The binding site on this bacterial ribonuclease inhibitor poses a problem of mixed chemistry. Aspartate and glutamate side chains lie among arginines, exposed hydrophobic residues and glycine-rich loops, so a partner has to cover nonpolar surface without stranding the charged groups beside it. The binder is a 93-residue miniprotein. All structures here are computed, and each statement about binding rests on an assessment of the modelled interface rather than on measurement.

Target sequence: MSDKPVIEIDGARFRTLNGFYDEIERALLGPGVRWGRNLDAFNDVLRGGFGITPAGGFVIRWRRSARSRERLGVGRGGQQLFDTLVEIIRVHGPGGEEAEDGVDLELL

Starting binder: MLPPGITAEMLRRVLRRLEEREDASPEEIVEFLRSNEEVREFIEEVASDPNGIGVRNILQLLQEPGYKPDEDTARYELRRLIRKARRLLEEAQ

In silico complex, binder last:
């Protein structure tokens, strides 16, 4: 029995939404992959098979996630950005409408 | 299985109207989601689904006239609704 690949992102490595996208590029996509760098494009990446993103599901292990909540703050539209990103990830995992994508989220 | 009050015919109309707005401005998207009766009814049915993980941004948009999501958020929410409508139609077969 095999475990899903683990993709680590680290709340200490970024302070902004653009920094989060840089972390996603590093951790999920691989160097030199061009992508939309927006919420909808991030949603598409979570379906897998883009760049080095595993196609059969994976775990996002978000280290120091409490720092991400503090640092990302509130977006221009008034939404808490951390909560928005978490909701997008959870769409593709247990209880989400695209749960077949097999994305698990660990907030550490 | 389709939520109560939603038919495949309604979903096809809603989907077409949502798809027509994919390139619209954030203001046009927000106004459309609030003003089109069938689209609004669809959103309210989806938002009340106890089996979903959450639709808090969409609910806030419908319930709070002062809420103004940025372009990125508005576009994402529109496209999420398109994906939900398509999936419901697939499951209705």
């Amino acid at each position: 029995m095999s475990d899903k690949p683990v993709i680590e992102i680290d709340g200490a490595r970024f302070r902004t939404l653009n920094g989060f996208y840089d972390e996603i590029e590093r951790a999920l996509l691989g160097p030199g992959v061009r992508w939309g760098r927006n919420l909808d494009a991030f949603n598409d990446v979570l379906r897998g098979g883009f760049g080095i993103t595993p196609a059969g599901g994976f775990v996002i292990r978000w280290r120091r996630s409490a720092r991400s909540r503090e640092r990302l703050g509130v977006g221009r539209g008034g939404q808490q950005l951390f909560d928005t990103l978490v909701e997008i990830i959870r769409v593709h995992g247990p209880g989400g409408e695209e749960a077949e994508d097999g994305v698990d989220l660990e907030l550490l | 299985m389709l939520p109560p009050g939603i038919t495949a015919e309604m979903l096809r109309r809603v989907l077409r109207r949502l798809e027509e707005r994919e390139d619209a401005s954030p203001e046009e998207i927000v106004e459309f989601l609030r003003s089109n009766e069938e689209v609004r009814e669809f959103i309210e049915e989806v938002a009340s689904d106890p089996n979903g993980i959450g639709v808090r941004n969409i609910l806030q948009l419908l319930q709070e006239p002062g809420y103004k999501p940025d372009e990125d958020t508005a576009r994402y929410e529109l496209r999420r609704l398109i994906r939900k409508a398509r999936r419901l139609l697939e499951e209705a077969q």

At the outset the binder engages mainly through its fifth helix, from Asp72 to Arg87, with a further contact from Ile53 in a loop. Each mutant is made from, and compared with, the best design so far.

## Mutant 1: I53R

I53R is expected to be a much weaker binder than the starting design. Binder Ile53 rests against target Arg90, Gly95 and Gly96. Arginine gives up this packing and brings a positive charge close to target Arg90, which probably repels it. The hydrogen bond from binder Thr73 to target Gln79 and the salt bridge from binder Lys84 to target Glu97 also disappear.

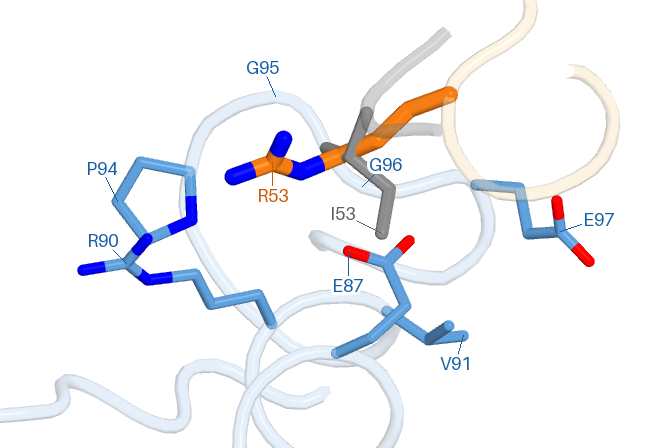
I53R near target Arg90, Gly95 and Gly96, with the old side chain in gray, the new one in orange and target residues in blue. Dashes in these pictures mark polar contacts in a single prediction; the text counts only contacts that most of the models share.

## Mutant 2: I53L

With I53L, the design is expected to be a weaker binder. Leucine still lies against target Arg90 but no longer against Gly95 and Gly96. Since the two side chains are isomers, shape appears to matter here as well as hydrophobicity.

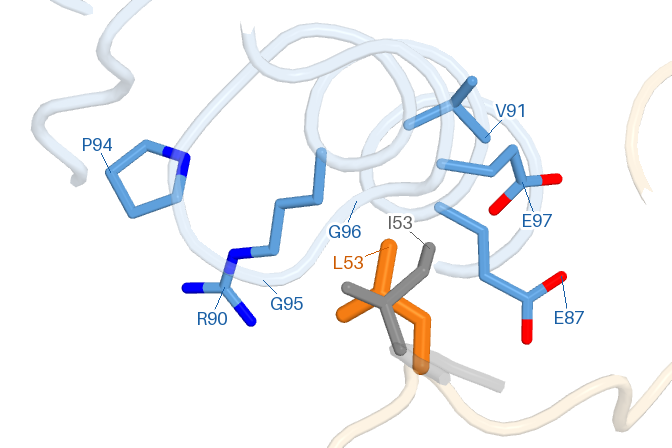
I53L beside target Arg90, Val91, Gly95 and Gly96.

## Mutant 3: K68N/D70P/Y76P

K68N/D70P/Y76P is expected to be a far weaker binder, and it cannot be placed reliably on the target. Binder loop residues Lys68 and Asp70 originally only graze the surface, whereas Tyr76 covers target Leu39, Asn43 and Ile88. Proline at 76 removes the ring and may distort the fifth helix, a plausible cause that is not tested separately.

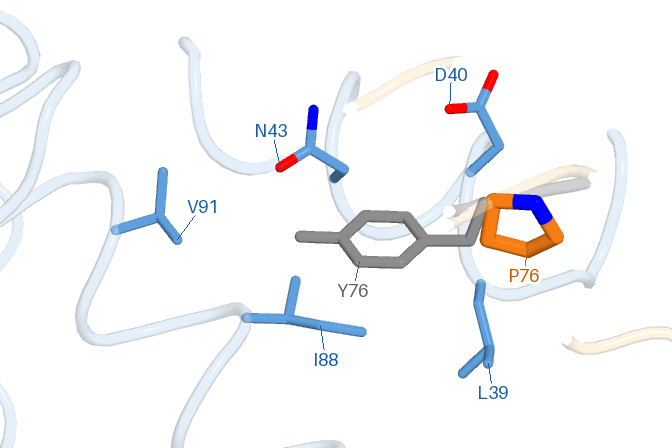
Y76P, overlaid on the earlier pose, with target Leu39, Asn43 and Ile88.

## Mutant 4: R80L/R83Y/R87D

A much weaker binder is expected from R80L/R83Y/R87D. The binder's original arginines form salt bridges along the fifth helix: Arg80 with target Glu87 and Glu97, Arg83 with target Asp40 and Glu98, and Arg87 with target Glu100. No dependable pose emerges for the mutant, probably because it strips away positive charge and presents a carboxylate to an acidic surface.

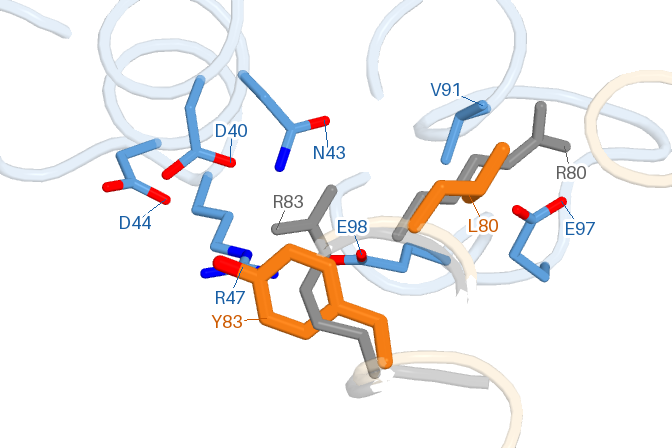
R80L and R83Y, overlaid on the earlier pose, with target Asp40, Val91, Glu97 and Glu98.

## Mutant 5: D70P/T73S/R80L

The combination D70P/T73S/R80L is expected to be a much weaker binder, and its placement is uncertain. Leucine cannot reproduce the salt bridges of binder Arg80, which also leans on target Val91. Serine retains a hydroxyl like the one that binder Thr73 offers to target Gln79, while proline restricts the preceding loop. Lost charge is a reasonable suspect, but the three effects cannot be separated.

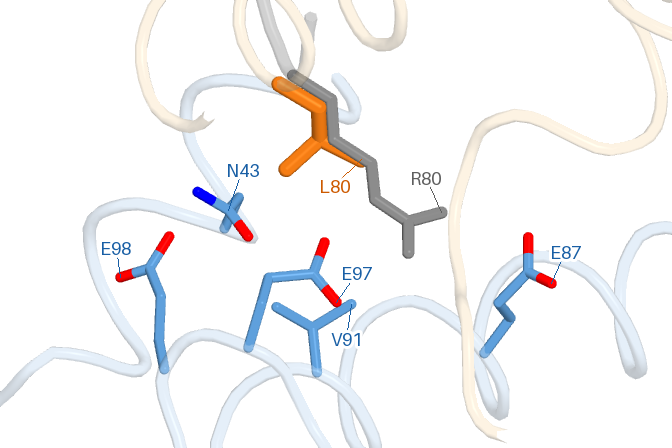
R80L, overlaid on the earlier pose, with target Glu87, Val91 and Glu97.

## Mutant 6: Y76I

On its own, Y76I gives what is expected to be a far weaker binder. The complex is no longer modelled with confidence. Isoleucine is hydrophobic but shorter than tyrosine and branched near the backbone, so it probably cannot span target Leu39, Asn43 and Ile88 as the flat ring does.

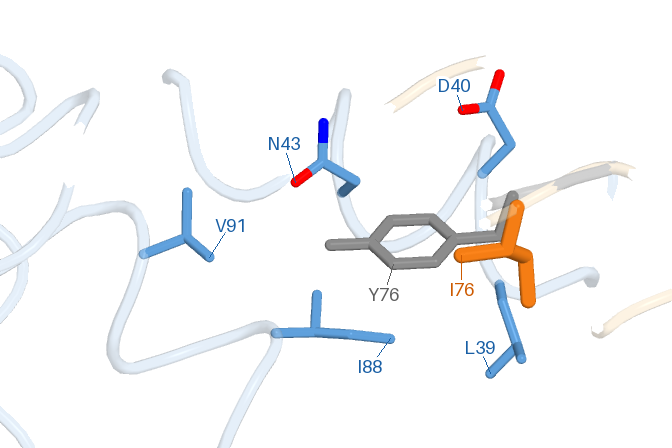
Y76I, overlaid on the earlier pose, with target Leu39, Asn43 and Ile88.

## Mutant 7: D72Y

D72Y is expected to be a much weaker binder. Binder Asp72, early in the fifth helix, fits against target Asn38 and Leu39 and hydrogen-bonds to the Leu39 backbone. A compact carboxylate suits an exposed backbone amide, and a bulky phenol is unlikely to match that geometry, although there is no reliable pose to inspect.

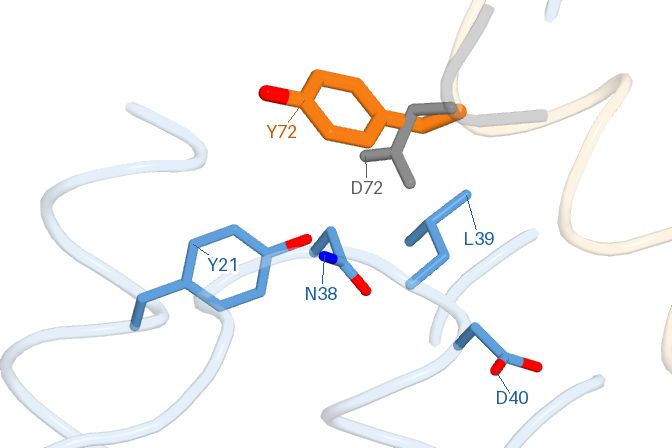
D72Y, overlaid on the earlier pose, with target Tyr21, Asn38 and Leu39.

## Mutant 8: V55H

V55H is expected to be a much stronger binder, and it becomes the best design so far. In the binder loop that also holds Ile53, Val55 only brushes target Glu87, whereas His55 forms a hydrogen bond to it through the binder backbone. Elsewhere, binder Tyr67 gains packing against target Gln79. Because the new bond does not use the imidazole, histidine may act by helping the loop settle. His55 is carried forward.

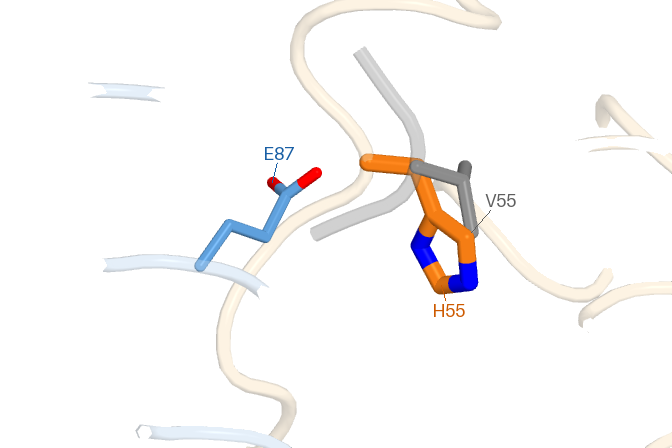
V55H next to target Glu87.

## Mutant 9: D72N

Introducing D72N into the His55 design yields what is expected to be a far weaker binder. Asparagine is close to aspartate in size, yet the mutant has no trustworthy pose. This suggests that the fit against target Asn38 and the Leu39 backbone depends on the charged carboxylate, a better hydrogen-bond acceptor than a neutral amide.

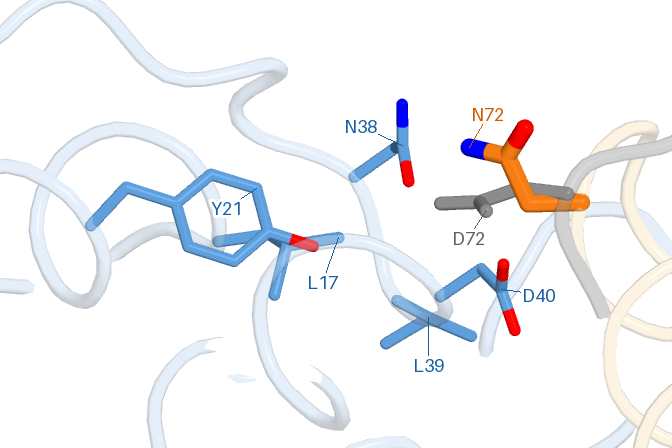
D72N, overlaid on the earlier pose, with target Tyr21, Asn38 and Leu39.

## Mutant 10: R56K/D72E/Y76F

R56K/D72E/Y76F is expected to be a much weaker binder. Binder Arg56, in the fourth helix, packs and forms a salt bridge with target Asp83, and its backbone bonds to target Glu87. Lysine keeps the charge without the guanidinium, while the other changes lengthen the acid and remove the ring hydroxyl near target Leu39. Each change is conservative, and without a credible pose the contacts cannot assign blame.

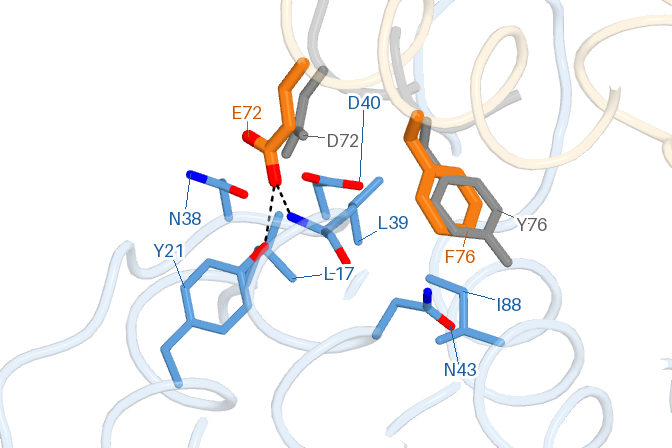
D72E and Y76F with target Asn38, Leu39, Asn43 and Ile88.

## Mutant 11: I53R

Made with His55 present, I53R is again expected to be a much weaker binder, this time with no well-defined pose. In the best design so far, binder Ile53 touches target Glu87 and Val91 as well as Arg90, Gly95 and Gly96. Disrupted packing and repulsion from target Arg90 remain the likely reasons.

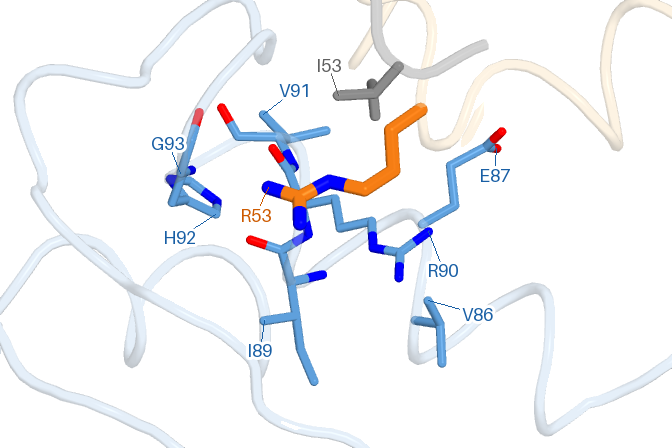
I53R, overlaid on the earlier pose, with target Glu87, Arg90 and Val91.

## Mutant 12: R56F/D70E/K84R

For R56F/D70E/K84R, the expectation is a far weaker binder whose position on the target is unresolved. Phenylalanine cannot replace the salt bridge from binder Arg56 to target Asp83. The other changes preserve charge but alter reach, where binder Asp70 hydrogen-bonds to target Gln79 and binder Lys84 pairs with target Glu97. Any of the three may contribute.

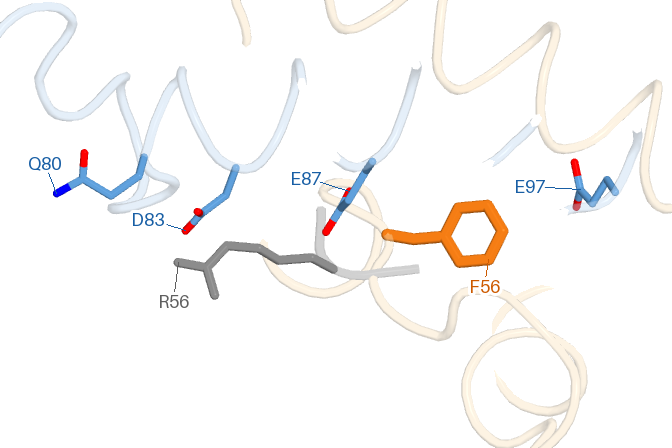
R56F near target Gln80, Asp83 and Glu87.

## Mutant 13: T73Q

T73Q is expected to be a much weaker binder. Binder Thr73 hydrogen-bonds to target Gln79, whereas glutamine makes only glancing contact with target Leu39, Gln79 and Thr84. Binder Tyr67 and Asp70 also lose their hold on target Gln79, and binder Asn57 loses its hydrogen bond to target Thr84. The longer side chain seems to fit poorly and unsettle its neighbors.

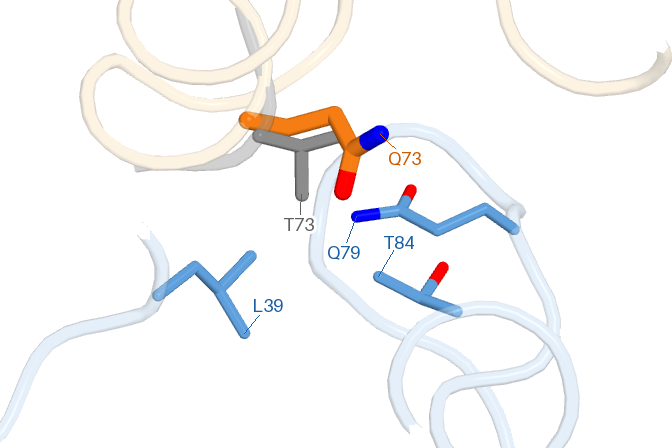
T73Q among target Leu39, Gln79 and Thr84.

## Mutant 14: P69L/D72E/Y76F

A weaker binder is expected from P69L/D72E/Y76F. Binder Leu69 packs against target Gln79, where proline merely skims target Gly77. Binder Glu72 keeps the aspartate's contacts and adds a hydrogen bond to target Tyr21, and Phe76 covers the same residues as tyrosine. Despite further gains at target Gln79 and Glu97, the backbone bond from binder His55 to target Glu87 is lost, as is the salt bridge from binder Arg83 to target Asp40. These losses may outweigh the gains.

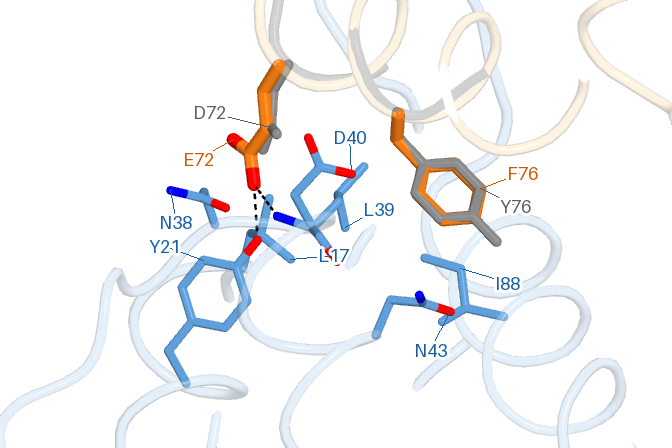
D72E and Y76F with target Tyr21, Leu39, Asn43 and Ile88.

## Mutant 15: H55A/D70P/D72I

H55A/D70P/D72I is expected to be a far weaker binder, and no convincing complex is obtained. It removes the binder carboxylates that bond to target Gln79 and the Leu39 backbone, along with the histidine beside target Glu87. The single changes at binder position 72 suggest that D72I could suffice, though it is not isolated here.

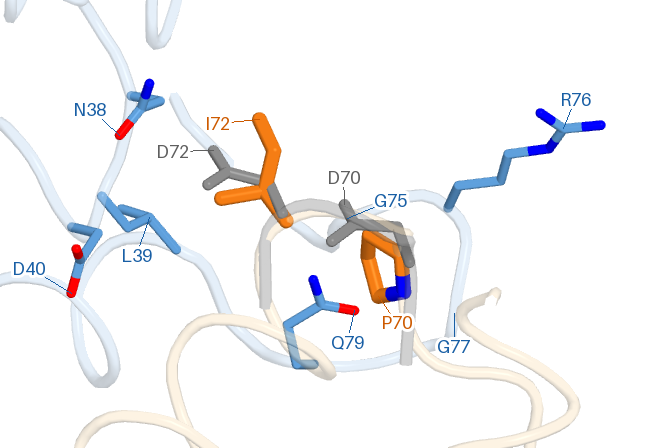
D70P and D72I, overlaid on the earlier pose, with target Asn38, Leu39 and Gln79.

## Mutant 16: Y67F/T73V/R79H

Y67F/T73V/R79H is expected to be a stronger binder, and all three changes are kept. Binder Phe67 adds target Gly78 to the tyrosine's packing on Gly77 and Gln79. Binder Val73, similar in shape to threonine, trades a hydrogen bond for packing on target Leu39 and Gln79. Binder His79 replaces a salt bridge to target Asp40 with a hydrogen bond and packing. Binder Arg83 also loses its bridge to Asp40, while binder Arg87 gains packing on target Glu97. Closer packing may explain the gain, which belongs to the changes jointly.

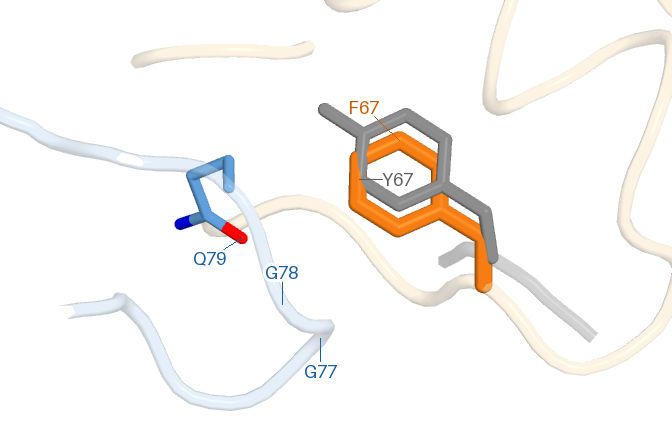
Y67F beside target Gly77, Gly78 and Gln79.

## The resulting design and what the target favors

The best design overall is V55H/Y67F/T73V/R79H. It is expected to be a much stronger binder than the starting design, and its interface is modelled with confidence.

Final binder: MLPPGITAEMLRRVLRRLEEREDASPEEIVEFLRSNEEVREFIEEVASDPNGIGHRNILQLLQEPGFKPDEDVARYELHRLIRKARRLLEEAQ

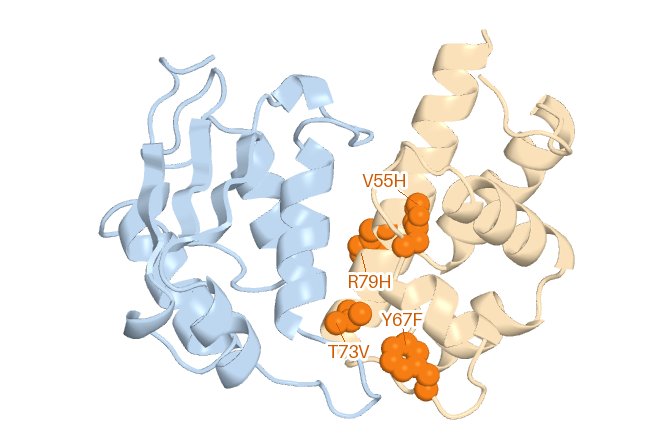
The whole final complex, with the target in pale blue, the binder in pale orange and side chains that differ from the start as orange spheres.

The predictions favor a binder that surrounds target Leu39 with a carboxylate at 72, a small β-branched residue at 73 and an aromatic ring at 76. Aspartate and tyrosine are the best-supported choices at 72 and 76, since glutamate and phenylalanine can keep the contacts but appear only in mutants predicted to be weaker. Further along the helix, binder Arg80, Arg83, Lys84 and Arg87 supply positive charge for target Glu87, Glu97, Glu98 and Glu100, while binder His79 meets target Asp40.

Outside that helix, the models favor isoleucine at 53 against target Arg90 and the nearby glycines, histidine at 55 beside target Glu87, and arginine at 56 opposite target Asp83, although the evidence for Arg56 comes only from combined changes. Binder Phe67 and Asp70 hold the target loop around Gln79.

On the binder, the predictions argue against arginine or leucine at 53, a neutral residue at 72, a long side chain such as glutamine at 73, loss of the ring at 76, and removal of the basic residues that face the target's glutamates.